The binder, a nanobody, covers a patch of bacterial guanine deaminase made up of a strand, the loop leading into it, nearby helices and the amino terminus. All structures and binding effects here are computed, and only experiments could confirm them.

Target sequence: MRSDTEYLRLAVEIATESRASGNHPFGALLVGPEGDVLISSGNTYAQDRGVGHAEANVARAAAQQYDPTFLERCTMVTSVEPCCMCAGACYWAGIGTVVYGLSERRLAELTGDNPENLTLDLSCHQVFAAGRRHVAIRGPIPELEEEIVNDHKDFW

Starting nanobody: EVQLLESGGGEVQPGGSLRLSCAASGFTVSKAVMSWYRQAPGKQREWVSEILGSTSRDYAESVKGRFTISRDNAKNTLYLQMSSLRAEDTAVYYCAKGIQFQDPDPTRHWGQGTLVTVKP

The predicted pose of the binder on its target:
């Protein structure tokens, strides 16, 4: 089974492809209990605008495809900390674990006042702590920060 | 329309080798999560291997060191090189495409399967 860092590098590759296709540089995966990658998505801003987040896309597809008892054993791996909207989507889908690379606070420093990503100051940790179902969280992962930031430095 | 067409199955002696192919159309294999699964008689379908991105490849513990997943981007084809085959590798092998959010059909796409029989 791959490590968190190995899965996150895959999410970063998706983020890079998302940017290359005219979307925002974000990528996310759903990883099954056997370690297989079941779902992948980049950002879909070009089509979906402000709600076209990679994590929301994965969570919606996951909920359509799998029941919550299976999803409780799955992990969402995402290049950047899910915002409060995406954390809510993960929670309602029933996904049991979230792994992220770059914190939302660090993302906000990169995006500044860009109107396409005026980030909310409400962490996924706070969202999951407010829920009645446990969601395990791993992140940020500092060793990947430079790789993730690279897609953002000339973008916003 | 997504299509996945497996080939290369057959009968083989223990210790032998086979190469499975999965010709894909309707999408680009290098941009998808591509996987092999197998289903032995009376068993649940199980994950065997997958490839994603430029460098990520992973294998079920039961096949690690014996099977190699690869793809040819120019031919849009996924491969599974199987070696040191054992009786427990007897199964129908399926090529699978992972779900990408904007797929017209947001379900997993599966090939029809190719039978591998390792003689007792």
């Amino acid at each position: 089974m791959r490590s968190d860092t190995e899965y996150l590098r895959l999410a970063v590759e998706i983020a890079t492809e998302s940017r290359a296709s005219g979307n925002h540089p974000f990528g996310a995966l759903l990883v099954g209990p056997e370690g297989d990658v079941l779902i992948s998505s980049g950002n879909t801003y070009a089509q979906d605008r402000g709600v076209g987040h990679a994590e929301a896309n994965v969570a919606r597809a996951a909920a359509q495809q799998y029941d919550p008892t299976f999803l409780e054993r799955c992990t969402m791996v995402t290049s950047v900390e899910p915002c409060c909207m995406c954390a809510g989507a993960c929670y309602w889908a029933g996904i049991g674990t979230v792994v992220y690379g770059l914190s939302e606070r660090r993302l906000a420093e990169l995006t500044g006042d860009n109107p396409e990503n005026l980030t909310l100051d409400l962490s996924c940790h706070q969202v999951f702590a407010a829920g009645r179902r446990h969601v395990a969280i791993r992140g940020p992962i500092p060793e990947l920060e430079e790789e993730i930031v690279n897609d953002h430095k000339d973008f916003w | 329309e997504v299509q996945l067409l497996e080939s290369g199955g057959g009968e083989v002696q223990p210790g032998g080798s086979l190469r499975l192919s999965c010709a894909a159309s309707g999408f680009t294999v290098s941009k998808a999560v591509m996987s092999w699964y197998r289903q032995a008689p009376g068993k649940q379908r199980e994950w065997v291997s997958e490839i994603l991105g430029s460098t990520s490849r992973d294998y079920a513990e039961s096949v690690k060191g014996r099977f190699t997943i690869s793809r040819d981007n120019a031919k849009n084809t996924l491969y599974l090189q199987m070696s040191s085959l054992r009786a427990e590798d007897t199964a129908v092998y399926y090529c699978a495409k992972g779900i990408q959010f904007q797929d017209p059909d947001p379900t997993r796409h599966w090939g029809q399967g190719t039978l591998v029989t390792v003689k007792p």

Residues are numbered sequentially along each chain, not by an antibody scheme. Each variant makes one replacement in the incumbent, the best binder so far.

## Val33Ile

Problem: What follows from the replacement Val33Ile in CDR1?

Solution: Predicted binding is greatly improved, and the variant becomes the incumbent. Valine rests against target Val37, while isoleucine also reaches target Ile39 in this model. The extra carbon probably fills this hydrophobic patch better. Elsewhere, binder Trp47 gains a backbone hydrogen bond to target Glu34.

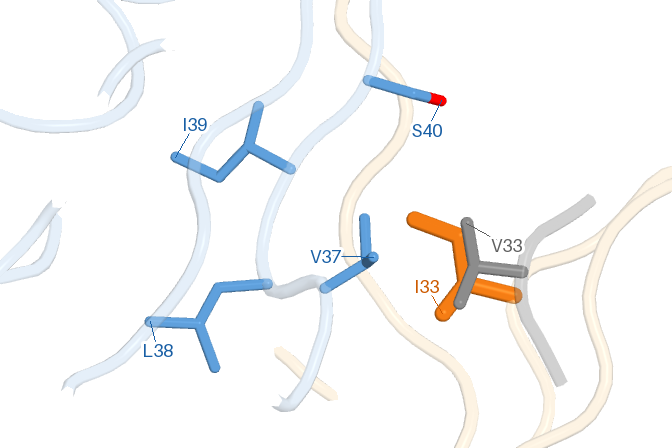
Val33Ile, with the old side chain in gray, the new one in orange and target Val37 to Ser40 in blue. In every panel, a dashed line is a polar contact in that particular model; a bond that most other predictions lack is treated as absent in the text.

## Arg57Ile

Problem: How does Arg57Ile, which removes a charge from CDR2, fare?

Solution: Predicted binding is essentially unchanged, so the incumbent stays. Neither side chain keeps a steady contact with the target, which may be why the change matters so little.

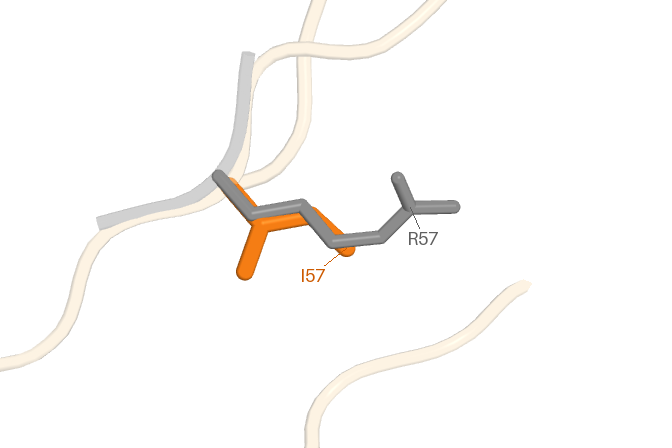
Arg57Ile, with no target residue near enough to be drawn.

## Glu50Lys

Problem: What does the charge reversal Glu50Lys do in CDR2?

Solution: It gives a far poorer predicted binder and is dropped. Glutamate forms a salt bridge with target Arg2, lies against Asp36 and Val37, and hydrogen bonds to the Val37 backbone. The lysine variant cannot be placed reliably on the target. Plausibly, a positive charge breaks the polar pairing and repels Arg2.

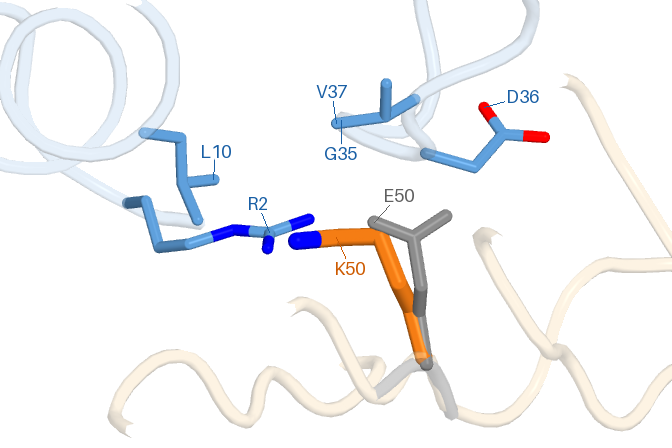
Glu50Lys laid onto the earlier design's pose, near target Arg2, Asp36 and Val37.

## Ser56Glu

Problem: How does the design respond to Ser56Glu in CDR2?

Solution: Predicted binding is reduced, and serine stays. It hydrogen bonds to target Arg2 and sits against Leu10, whereas glutamate only grazes Arg2. Despite its complementary charge, the longer side chain seems ill suited to the spot.

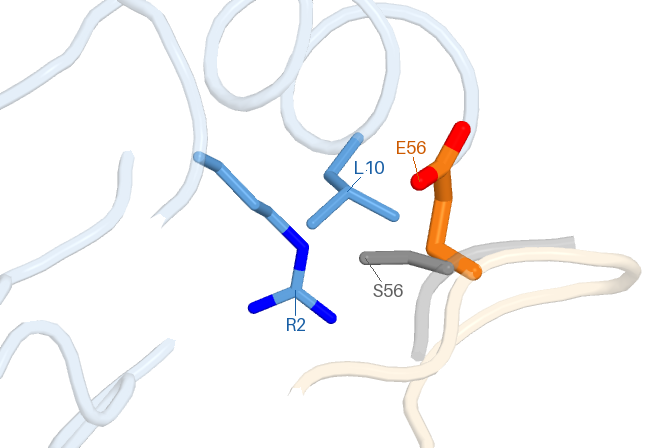
Ser56Glu beside target Arg2 and Leu10.

## Ile99Tyr

Problem: Ile99Tyr puts an aromatic ring into CDR3. What is the result?

Solution: The variant is a much poorer predicted binder and is set aside. Ile99 makes backbone-to-backbone hydrogen bonds with target Leu38 and Ser40, and nestles against Ile39 and Gln65. With tyrosine, no dependable binding arrangement emerges. The ring may be too bulky to let the backbones pair.

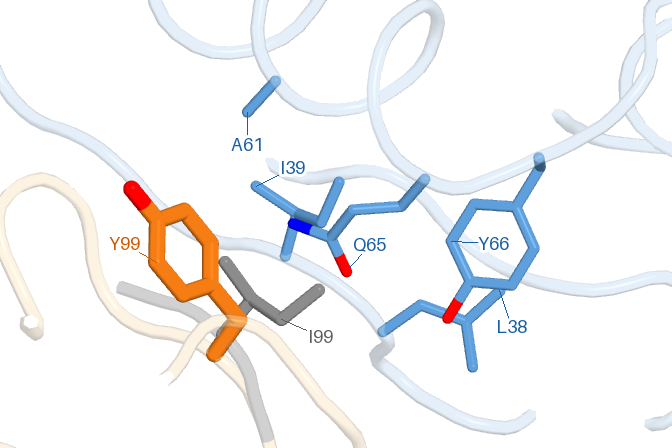
Ile99Tyr among target Leu38, Ile39, Ala61, Gln65 and Tyr66.

## Ile99Gln

Problem: What about the polar replacement Ile99Gln at the same site?

Solution: Predicted binding is sharply reduced, so isoleucine remains. Its contacts with target Ile39 and Gln65 give way to an uncertain model of the complex. Glutamine is slimmer than tyrosine, so bulk alone is an unlikely explanation for both results. A compact, nonpolar side chain probably supports the backbone pairing.

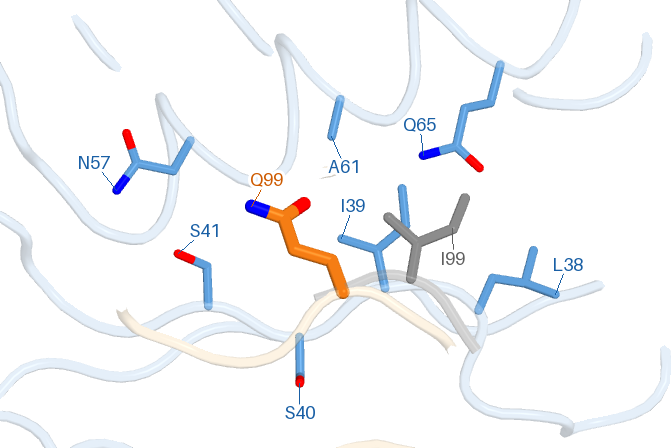
Ile99Gln with target Leu38 to Ser41, Asn57, Ala61 and Gln65.

## Ile33Tyr

Problem: How does Ile33Tyr in CDR1 compare with the incumbent?

Solution: It is a far poorer predicted binder and is not kept. Isoleucine lies against target Val37 and Ile39, while the tyrosine variant has no trustworthy placement. A large ring with a polar tip likely fits this aliphatic patch badly.

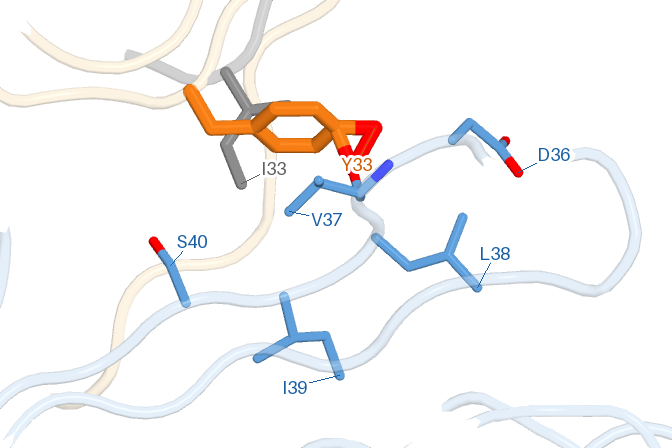
Ile33Tyr next to target Asp36 to Ser40.

## Gln100Ile

Problem: What happens when Gln100Ile makes a CDR3 position hydrophobic?

Solution: Predicted binding is improved, making this variant the incumbent. Both residues merely brush target Ser40, and binder Gln102 loses its contact with target Thr44, so the contacts do not explain the gain. An effect on the loop's shape is possible.

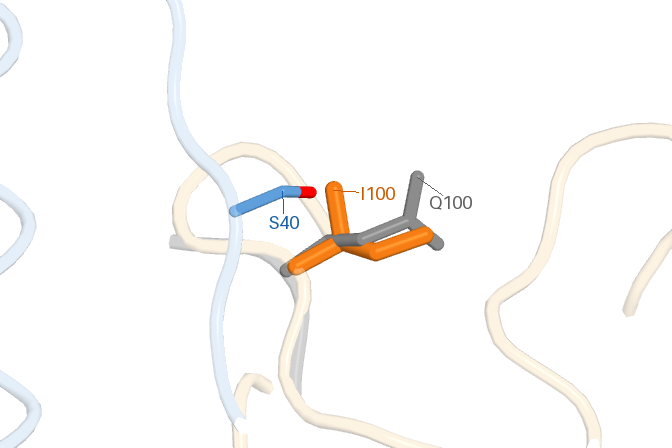
Gln100Ile beside target Ser40.

## Glu50Trp

Problem: What is the effect of Glu50Trp in CDR2?

Solution: Predicted binding is greatly reduced, and glutamate is retained. The variant cannot be positioned with confidence. Like lysine, tryptophan cannot reproduce the salt bridge to target Arg2 or accept a side-chain hydrogen bond from the Val37 backbone, which suggests that the carboxylate matters here.

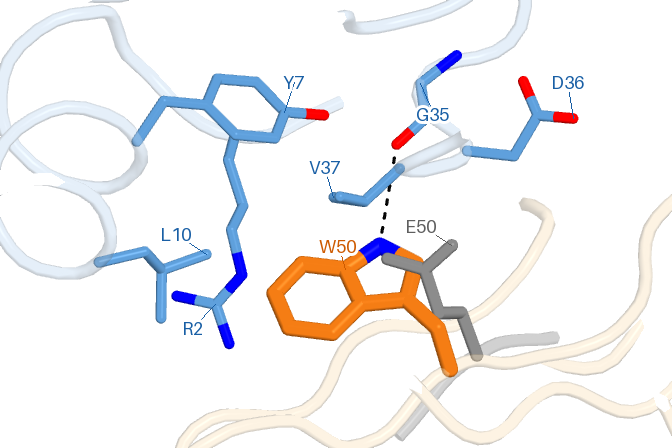
Glu50Trp with target Arg2, Tyr7, Leu10 and Gly35 to Val37.

## Phe101Val

Problem: Phe101Val shrinks a CDR3 side chain. How does it fare?

Solution: The variant is a better predicted binder and takes over as incumbent. Valine preserves the backbone hydrogen bond with target Ser40 and the contacts with Ser41 and Asn57, but gives up Thr44. Binder Asp58 also loses its salt bridge to target Arg2. These losses do not account for the improvement, though valine's preference for strand geometry may help the backbones pair.

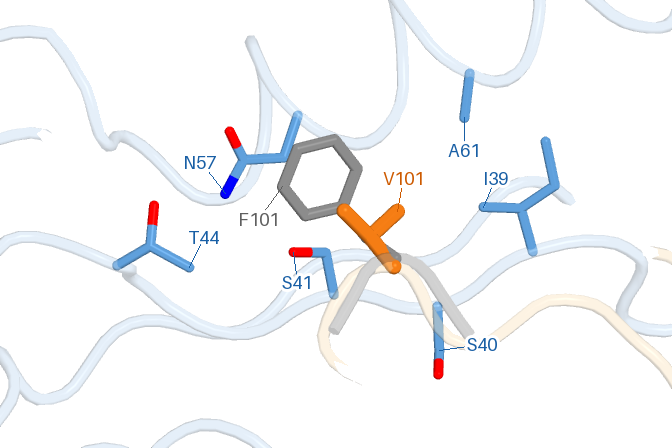
Phe101Val near target Ser40, Ser41, Thr44 and Asn57.

## Arg108Tyr

Problem: What comes of Arg108Tyr, late in CDR3?

Solution: Predicted binding is reduced, so arginine stays. It skims target Leu38 and Tyr66, while tyrosine lightly meets Gln65. Binder Asp58 even regains its salt bridge to target Arg2, so the contacts leave the decline unexplained.

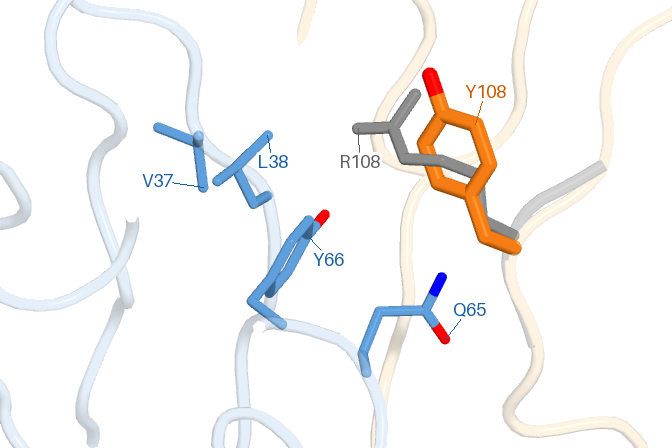
Arg108Tyr with target Val37, Leu38, Gln65 and Tyr66.

## Ile100Leu

Problem: How does Ile100Leu, an exchange of isomers in CDR3, turn out?

Solution: It yields a poorer predicted binder, and the incumbent stands. Isoleucine has only a glancing contact with target Ser40, and leucine is similarly distant from Ser40 and Ser41. Hydrophobicity alone therefore seems insufficient here, and side-chain shape may count.

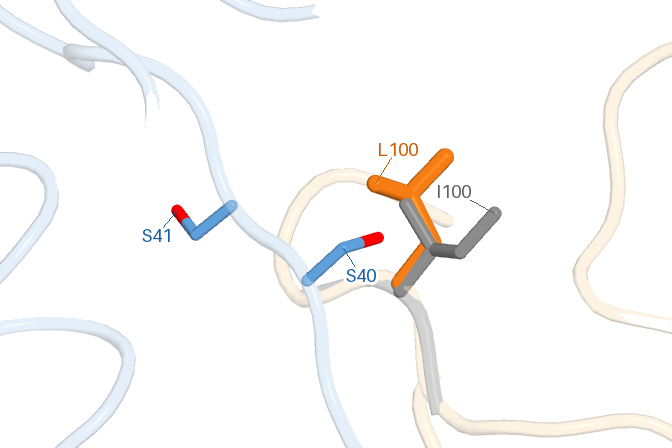
Ile100Leu beside target Ser40 and Ser41.

## Arg57Thr

Problem: What does a small polar residue do in CDR2, as in Arg57Thr?

Solution: Predicted binding is about the same, and the replacement is not adopted. Both residues sit at the very edge of contact with target Arg2. Together with the isoleucine result, this suggests a tolerant position.

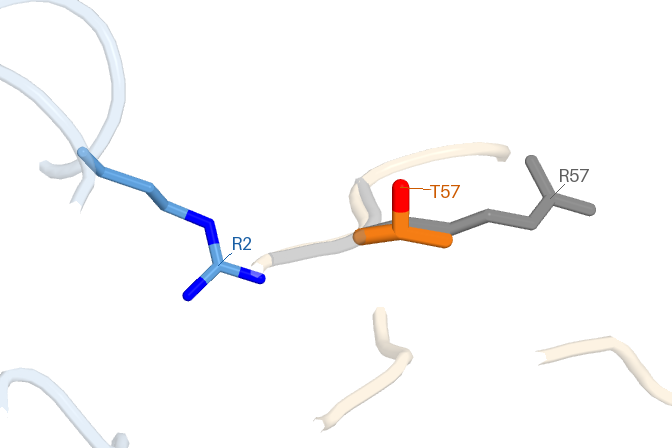
Arg57Thr near target Arg2.

## Ile100His

Problem: Ile100His brings a polar ring into CDR3. What follows?

Solution: Predicted binding is effectively unchanged, so isoleucine is kept. Where isoleucine hardly reaches target Ser40, histidine hydrogen bonds to its backbone and side chain and leans on Ser41. The new bonds may only repay the cost of stripping water from these polar groups.

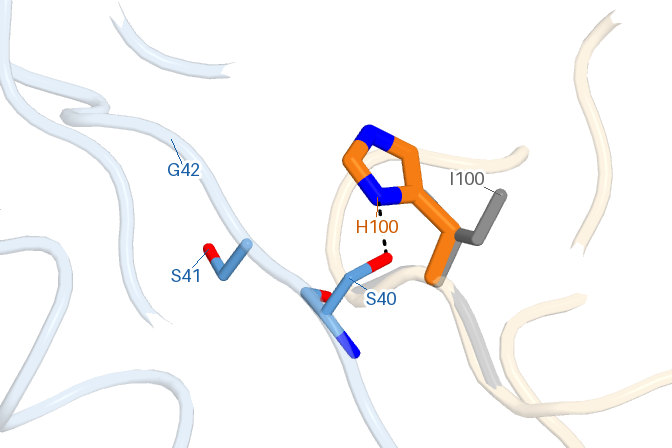
Ile100His with target Ser40, Ser41 and Gly42.

## Ile33Phe

Problem: How does the nonpolar ring of Ile33Phe perform in CDR1?

Solution: Predicted binding is reduced, and isoleucine remains. In the incumbent's model it contacts just target Val37, whereas phenylalanine spreads across Val37, Leu38, Ile39 and Ser40. However, binder Ser56 loses touch with target Leu10, suggesting that the ring shifts the surrounding fit. Tyrosine's larger penalty may reflect its added hydroxyl.

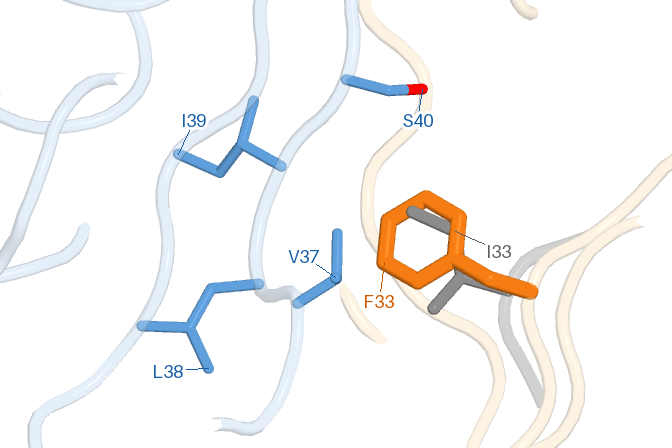
Ile33Phe alongside target Val37 to Ser40.

## The resulting design

The best design overall carries Val33Ile, Gln100Ile and Phe101Val, and is a far better predicted binder than the start.

Final sequence: EVQLLESGGGEVQPGGSLRLSCAASGFTVSKAIMSWYRQAPGKQREWVSEILGSTSRDYAESVKGRFTISRDNAKNTLYLQMSSLRAEDTAVYYCAKGIIVQDPDPTRHWGQGTLVTVKP

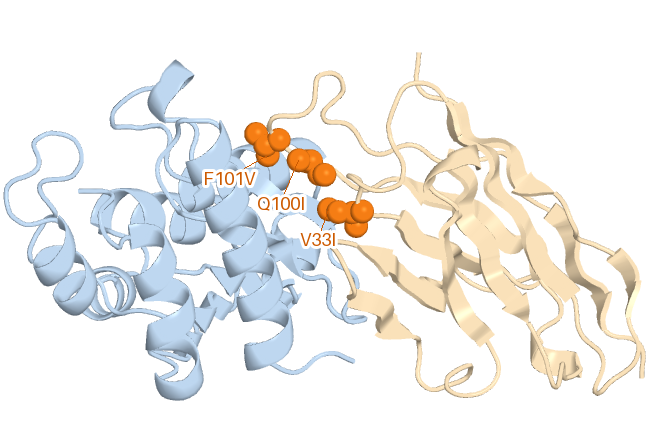
The whole final complex, with the target in pale blue, the binder in pale orange and side chains that differ from the start as orange spheres.

The predictions favor a binder whose CDR3 backbone pairs with the target strand at Leu38 and Ser40, using compact, branched residues: isoleucine at binder position 99 and valine at 101. Between them, isoleucine and histidine do about equally well, while glutamine and leucine trail isoleucine. Against target Val37, binder position 33 does best with isoleucine.

Around target Arg2, the predictions favor glutamate at binder position 50 and the small Ser56. Binder Tyr37, Trp47, Leu52, Asp58 and Gln102 complete the modelled interface but are not varied, and position 57 tolerates both replacements tried.

The predictions argue against aromatic rings at binder positions 33, 99 and 101, glutamine at 99, glutamate at 56, tyrosine at 108 and losing the acid at 50. On this surface, they favor well-fitted side chains over ones that simply touch more of the target.